Reading a nanobody interface, replacement by replacement

A phenylalanine sits on a helix near the start of the target chain, with isoleucines, glutamates and polar loops nearby. The target is a cyclic nucleotide-binding domain-containing protein from Fodinibius sp., and the binder is a nanobody. Every structure and binding outcome here is computed, and none is measured.

Target sequence: METTIERVIFLQGIELFEDISSEQLAHLAGITKSFSADAGQSLFKEGDRSQSMFILINGNVHLLRDGELRKELTESVAIGVWGFFDGEERLMSATCKEESHFLVIDRIDFYDLLEDRVQLSQGLLKYFVKRIRKLTELSDAVV

Starting nanobody: DVQLVESGGGLVQPGGSLRLSCAASESIFSNNTMAWYRQGPGEQRELVAVIFSNGKTNYADSVKGRFTISRDNAKNMVYLLMSNLRPEDTAVYYCNRFKMEPWGQGTQVTVSS

Structure prediction before any mutation:
Amino acid sequence: METTIERVIFLQGIELFEDISSEQLAHLAGITKSFSADAGQSLFKEGDRSQSMFILINGNVHLLRDGELRKELTESVAIGVWGFFDGEERLMSATCKEESHFLVIDRIDFYDLLEDRVQLSQGLLKYFVKRIRKLTELSDAVV
Amino acid sequence: DVQLVESGGGLVQPGGSLRLSCAASESIFSNNTMAWYRQGPGEQRELVAVIFSNGKTNYADSVKGRFTISRDNAKNMVYLLMSNLRPEDTAVYYCNRFKMEPWGQGTQVTVSS
Repeated sequence: METTIERVIFLQGIELFEDISSEQLAHLAGITKSFSADAGQSLFKEGDRSQSMFILINGNVHLLRDGELRKELTESVAIGVWGFFDGEERLMSATCKEESHFLVIDRIDFYDLLEDRVQLSQGLLKYFVKRIRKLTELSDAVV
Repeated sequence: DVQLVESGGGLVQPGGSLRLSCAASESIFSNNTMAWYRQGPGEQRELVAVIFSNGKTNYADSVKGRFTISRDNAKNMVYLLMSNLRPEDTAVYYCNRFKMEPWGQGTQVTVSS
């Protein structure tokens, strides 16, 4: 089990959290839970309720839709982000292709934390705005 | 079936430098976040530095500015360049996937006058 300091050091490298200070990440680290899955184990299936977000530490996760592989995730990355924030159903199934290790954030715990820490919300909004700007620039560049 | 070998340790005087190397099998190394840990006498193993598969790095506060972690994805190697070494850096240093067991044999670093 990682210490809070180890989790903060790791979380600082996750793109979703890049605009969140170390102080606020310490609070986020406090609500994370360790989780390990075996090869072949399902994290969630298409149509499931989005109740948590998984942050891949090490391993290999396949995202599938309609039984077809859409993405292979091997880098440390947050998984299940979209439905986690808007409360919609999972758009894809996520299956581990090898033994994989995660930090897990429950949606309920996350929103409880946001109510107390506006700086977390500000950091997330900044990240999402930056992502939207990048997508817009790519669209303009095509034109 | 251990495919993880640390090397490069030794005895060095305070203020000195060492470069640690870690050879890992492809199954341990490929696409994984890699880390250096250390364990001093009578202490628990602690995280020193992390390097993500995309090359991004983070460090424990105690070594920030003095240690540099790097990786060579073509050779499945991880390195730790340690500068301005202090007696409190004396430990066995381990390389591994972040938060994974089992551990290699490690490499001893001793900083002493």

Numbering runs sequentially along each chain and follows no antibody scheme. Replacements are always in the binder, whose recognition loops are CDR1, CDR2 and CDR3. Each trial modifies the reference, meaning the best design so far, and is compared with it.

1. Q: Lys99, in CDR3, touches target Met1, forms a salt bridge with Glu2 and hydrogen-bonds to Ser34, but lies near the like charge of Arg7. Is any binding penalty predicted from Lys99Asn? A: None, and no bonus either, so the reference stays. Asn99 keeps only the Met1 contact, while binder Val50 now meets target Ile9. The salt bridge seems dispensable, perhaps because nearby repulsion offsets it.

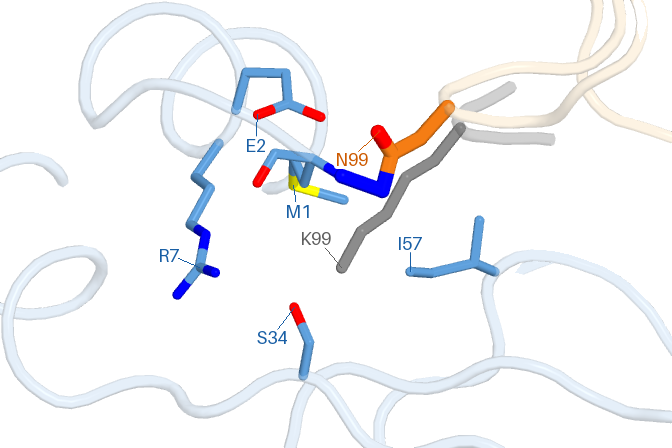
Lys99Asn near target Met1, Glu2, Arg7 and Ser34, with the old side chain gray, the new one orange and target residues blue. Only one of the repeated predictions is pictured each time, with dashes for its possible hydrogen bonds; the text goes by what most predictions agree on, which may be fewer bonds.

2. Q: Thr33, in CDR1, hydrogen-bonds to target Ser76 and, through its backbone, to target Asn58. Does modelled binding survive Thr33Val intact? A: Yes, and it improves, making this the reference. Valine keeps the backbone bond and loses the one to Ser76. Binder Val50 meets target Ile9, but that also happens in trial 1 without benefit, so the contacts leave the gain unexplained. Swapping a hydroxyl for a methyl may suit the neighborhood of target Phe10.

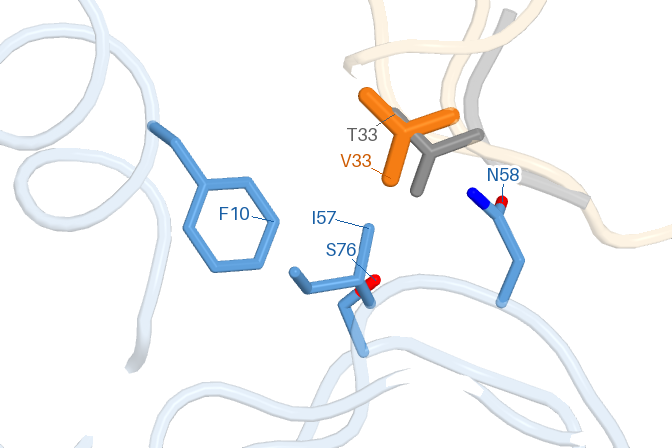
Thr33Val beside target Phe10, Ile57, Asn58 and Ser76.

3. Q: Phe52, in CDR2, rests against target Phe10, Gly13 and Ser76. With Phe52Gln, is predicted binding increased, decreased or unchanged? A: Decreased, and the replacement is dropped. Glutamine hydrogen-bonds to the Gly13 backbone but gives up the ring's packing, and binder Asn58 loses its bond to the target Ile9 backbone. A flexible amide probably covers this surface less well than a broad, nonpolar ring.

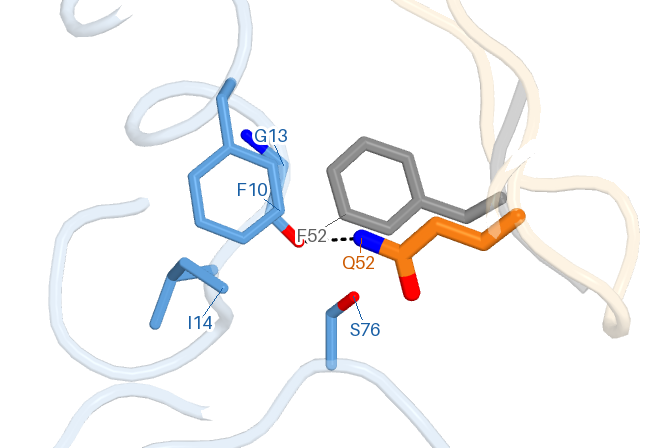
Phe52Gln with target Phe10, Gly13, Ile14 and Ser76.

4. Q: Ser53, in CDR2, grazes target Glu75, and Met100, in CDR3, leans on target His101. Does Ser53Asp/Met100Asp compromise predicted recognition? A: Yes, recognition is compromised, and the reference stands. Neither aspartate holds a steady contact. Negative charge near Glu75 could be unfavorable, though the two replacements cannot be judged separately.

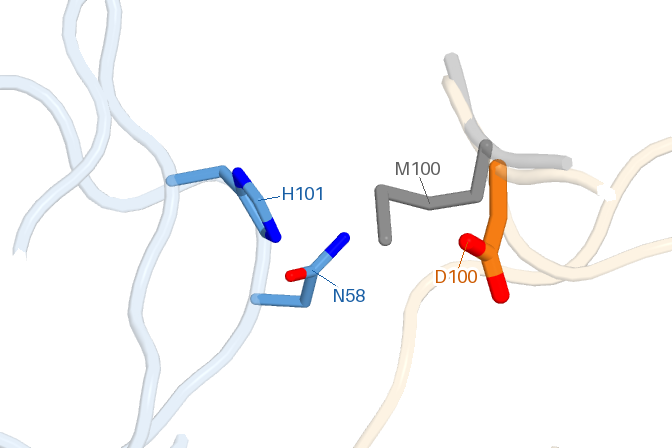
Met100Asp near target Asn58 and His101.

5. Q: In CDR2, binder Asn58 lies against target Ile9 and hydrogen-bonds to its backbone, while Tyr59 only brushes that residue. Would Asn58Trp/Tyr59Gly be expected to hurt the binder's grip? A: Yes, severely, and the pair is discarded. No reliable bound arrangement emerges, so there are no new contacts to read. Tryptophan may crowd the target helix, or glycine may loosen the binder's backbone.

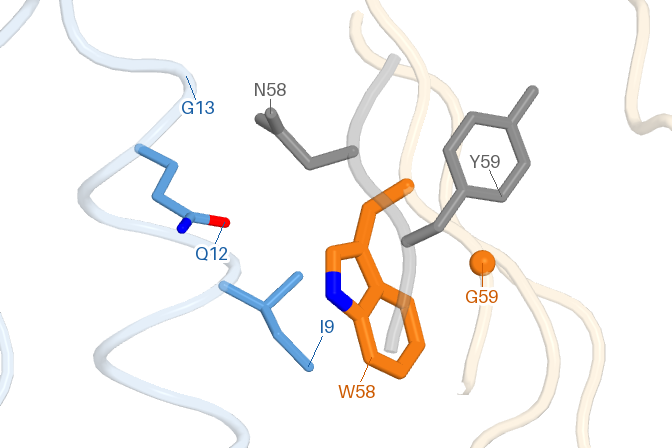
Asn58Trp/Tyr59Gly alongside target Ile9, Gln12 and Gly13.

6. Q: Val33 makes a backbone hydrogen bond to target Asn58, and Ser53 lightly touches target Glu75. Does Val33Trp/Ser53Arg represent an improvement in predicted binding? A: No, a large regression, so the reference is unchanged. The model cannot place the binder with confidence. Arginine might seem a match for Glu75, but both new side chains are much larger than the old ones, and either could obstruct the fit.

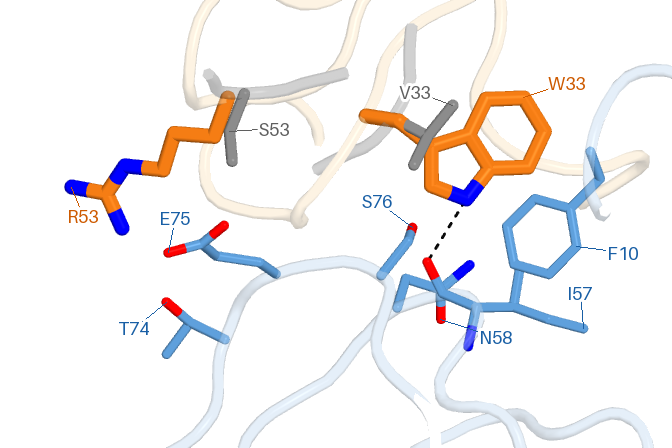
Val33Trp/Ser53Arg amid target Phe10, Asn58, Glu75 and Ser76.

7. Q: Asn31, in CDR1, contacts target Thr74, Phe52 covers target Phe10, Gly13 and Ser76, and Ser53 skims Glu75. Is any binding penalty predicted from Asn31Gly/Phe52Leu/Ser53Val? A: Yes, a heavy one, and none of these is kept. The binder's position becomes uncertain. Losing the ring at 52 is a plausible cause given trial 3, but the other replacements may contribute.

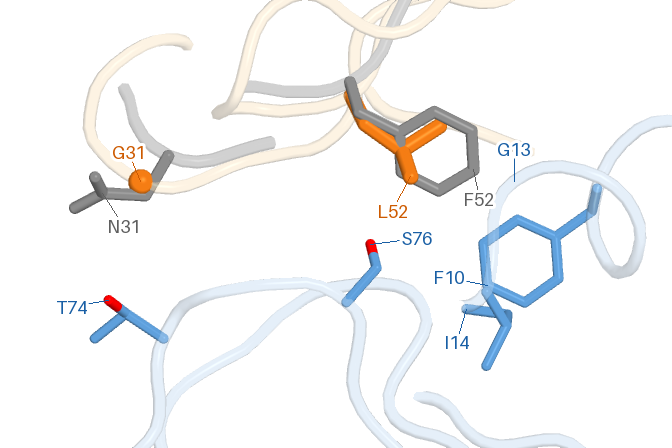
Asn31Gly and Phe52Leu near target Phe10, Gly13, Thr74 and Ser76.

8. Q: Val50, in CDR2, sits against Ile9 on the target helix. Does modelled binding survive Val50Ser intact? A: No, it weakens sharply, and valine stays. This single replacement leaves no dependable model of the complex. Serine is smaller and polar, so it probably fails to cover Ile9, and it may also support neighboring binder side chains less well.

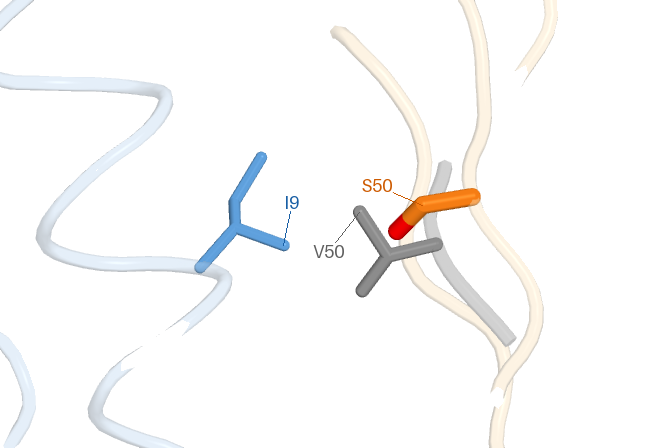
Val50Ser opposite target Ile9.

9. Q: Val50 meets target Ile9, Ser53 is at the fringe of Glu75, and Lys99 pairs with Glu2 and bonds to Ser34. With Val50Gly/Ser53Gly/Lys99Gln, is predicted binding increased, decreased or unchanged? A: Greatly decreased, so the reference holds. The binder finds no convincing placement. Removing the side chain at 50 is the leading suspect, since serine there is costly by itself, whereas an amide at 99 is tolerated in trial 1.

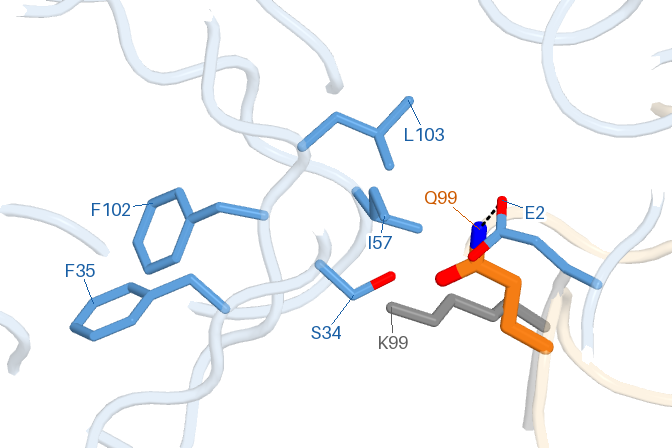
Lys99Gln near target Glu2, Ser34 and Ile57.

10. Q: Tyr59 makes only glancing contact with target Ile9. Does Tyr59Gln compromise predicted recognition? A: No, recognition is essentially unaffected, and the reference keeps its tyrosine. Glutamine touches Ile9 just as faintly, suggesting that this side chain contributes little directly.

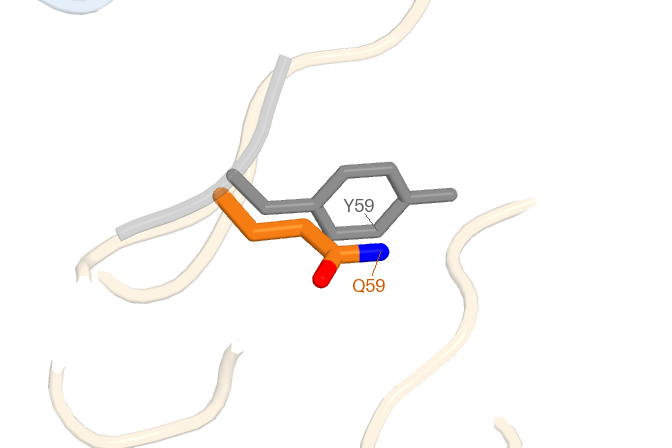
Tyr59Gln, with no target residue close enough to be drawn.

11. Q: Phe98, in CDR3, nestles against target Phe10 and Ile57 and makes a backbone hydrogen bond to target Asn58, while Lys99 engages Glu2 and Ser34. Would Phe98Pro/Lys99Arg be expected to hurt the binder's grip? A: Yes, greatly, and the pair is set aside. No trustworthy complex results. Arginine preserves the charge, so suspicion falls more on proline, which restricts the backbone, lacks an amide hydrogen and offers less nonpolar surface.

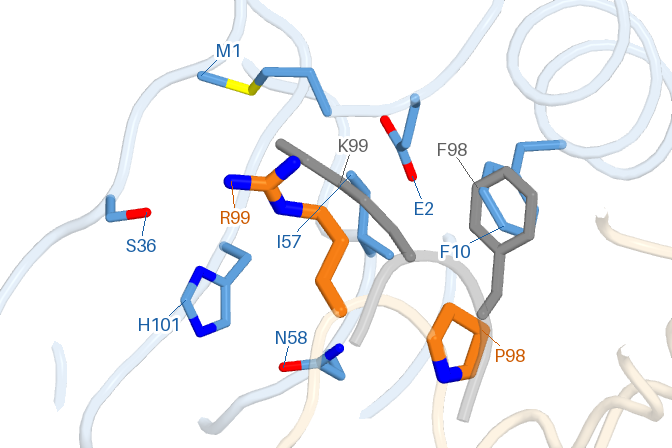
Phe98Pro/Lys99Arg among target Glu2, Phe10, Ile57 and Asn58.

12. Q: Phe98 still has its contacts with target Phe10, Ile57 and Asn58. Does Phe98Ile represent an improvement in predicted binding? A: No; binding is about level, and phenylalanine stays. Isoleucine keeps those contacts and reaches target Met1. Meanwhile, binder Lys99 parts from target Glu2, and binder Asn32 from target Asn58. Hydrophobic bulk apparently suffices here, with or without a ring.

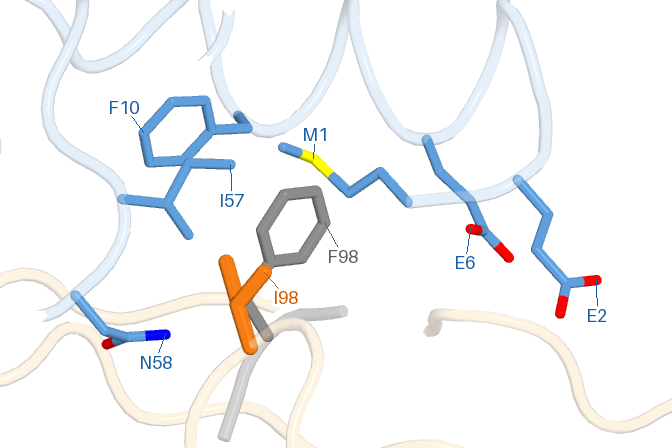
Phe98Ile with target Met1, Phe10, Ile57 and Asn58.

13. Q: Phe52 spans target Phe10, Gly13 and Ser76, binder Asn58 holds target Ile9, and Met100 touches target His101. Is any binding penalty predicted from Phe52Thr/Asn58Thr/Met100Gln? A: Yes, a penalty, and the reference remains. Thr58 keeps the Ile9 contacts and reaches Gln12, while Gln100 and binder Asn54 gain hydrogen bonds to target His101 and Glu75, respectively. However, Thr52 merely grazes Ser76, and Val50 leaves Ile9. The added polar bonds probably cannot repay the lost hydrophobic packing.

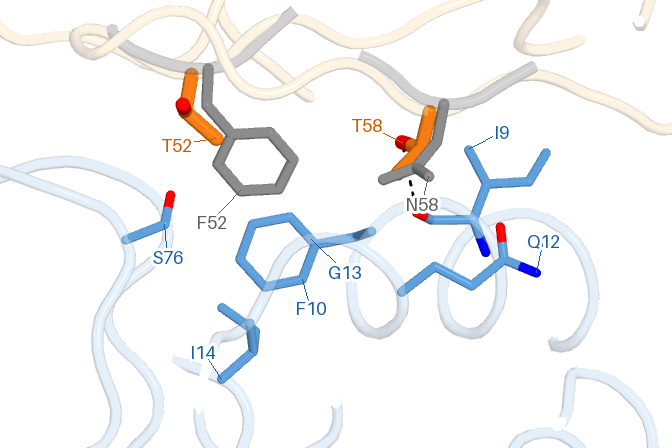
Phe52Thr and Asn58Thr along target Ile9, Phe10, Gln12, Gly13 and Ser76.

14. Q: Asn31 touches target Thr74, binder Asn58 grips target Ile9, and Met100 lies on target His101. Does modelled binding survive Asn31Thr/Asn58Gly/Met100Ser intact? A: Yes, and it improves greatly, giving a new reference. Thr31 hydrogen-bonds to Thr74 and touches Glu75, Gly58 only brushes Ile9 and Gln12, and Ser100 has no stable partner. Elsewhere, Phe52 reaches target Ile14, Lys56 forms a salt bridge with target Glu18, and the Tyr59 backbone bonds to target Gln12. Binder Asn32 and Phe98 let go of target Asn58, and the salt bridge from Lys99 to Glu2 breaks. Glycine may let CDR2 settle closer to the helix, but no trial isolates any of these replacements.

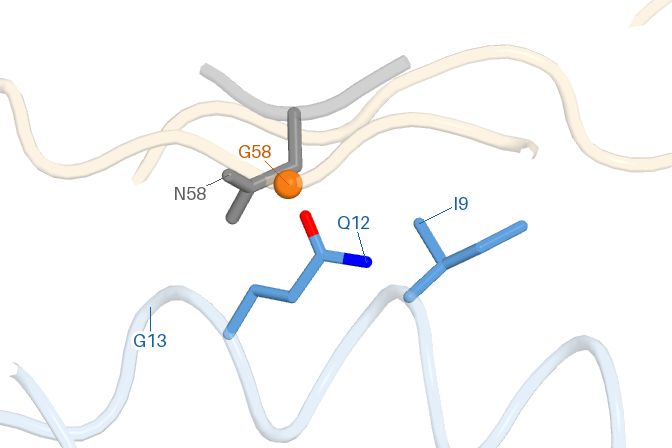
Asn58Gly facing target Ile9, Gln12 and Gly13.

15. Q: Lys56, in CDR2, lies on target Gly13 and pairs with Glu18, while the Tyr59 backbone bonds to target Gln12. With Lys56Arg/Tyr59Phe, is predicted binding increased, decreased or unchanged? A: Increased, and both are carried forward. Arg56 stays on Gly13 and forms salt bridges with Glu15 and Glu18, while Phe59 retains the backbone bond. Thr31 gains packing against target Thr74, and Val33 against Phe10. Arginine's broad charged group plausibly suits this acidic loop, though a contribution from Phe59 cannot be excluded.

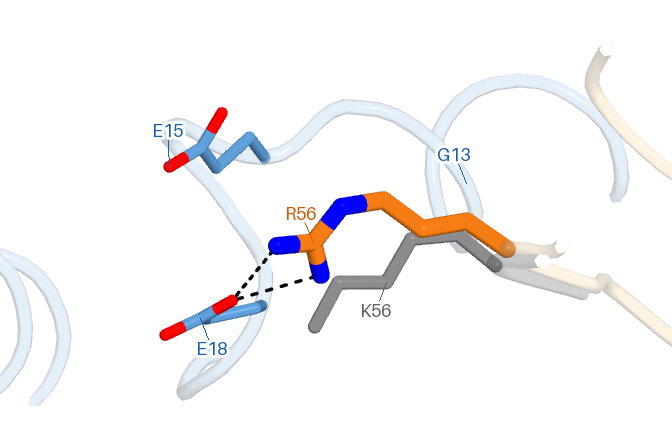
Lys56Arg beside target Gly13, Glu15 and Glu18.

The best design overall comes from trial 15 and carries Asn31Thr/Thr33Val/Lys56Arg/Asn58Gly/Tyr59Phe/Met100Ser. It is predicted to bind far better than the starting nanobody, with a confidently modelled interface.

Final nanobody: DVQLVESGGGLVQPGGSLRLSCAASESIFSTNVMAWYRQGPGEQRELVAVIFSNGRTGFADSVKGRFTISRDNAKNMVYLLMSNLRPEDTAVYYCNRFKSEPWGQGTQVTVSS

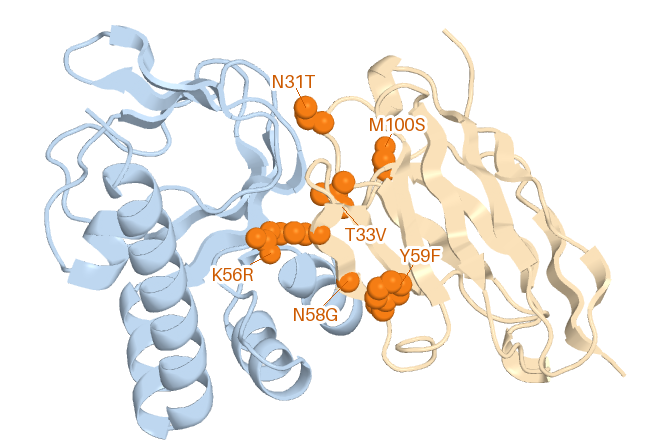
The whole final complex, with the target pale blue, the binder pale orange and side chains that differ from the start shown as orange spheres.

For this target, the predictions favor a hydrophobic center over the helix bearing Ile9 and Phe10. Binder Val50 and framework Leu47 cover Ile9, while Val33, Phe52 and Phe98 gather around Phe10. Single replacements support valine at 33 and 50, an aromatic ring at 52, and a sizeable nonpolar side chain at 98, where isoleucine does about as well in the design tested.

Around that center, the favored design places arginine at 56 against target Glu15 and Glu18, threonine at 31 against target Thr74, and glycine at 58, although these choices are tested only in combinations. Position 59 bonds through its backbone, and its side chain appears flexible in identity. Lys99 finishes paired with target Glu6, but its charge shows no clear benefit in the starting design, and a contact from position 100 appears unnecessary.

The predictions argue most directly against small or polar residues at 50 and polar ones at 52. Tryptophan at 33 or 58, proline at 98 and aspartate at 53 or 100 also warrant caution, though each appears only alongside another replacement. Above all, they disfavor giving up the hydrophobic center in exchange for extra hydrogen bonds.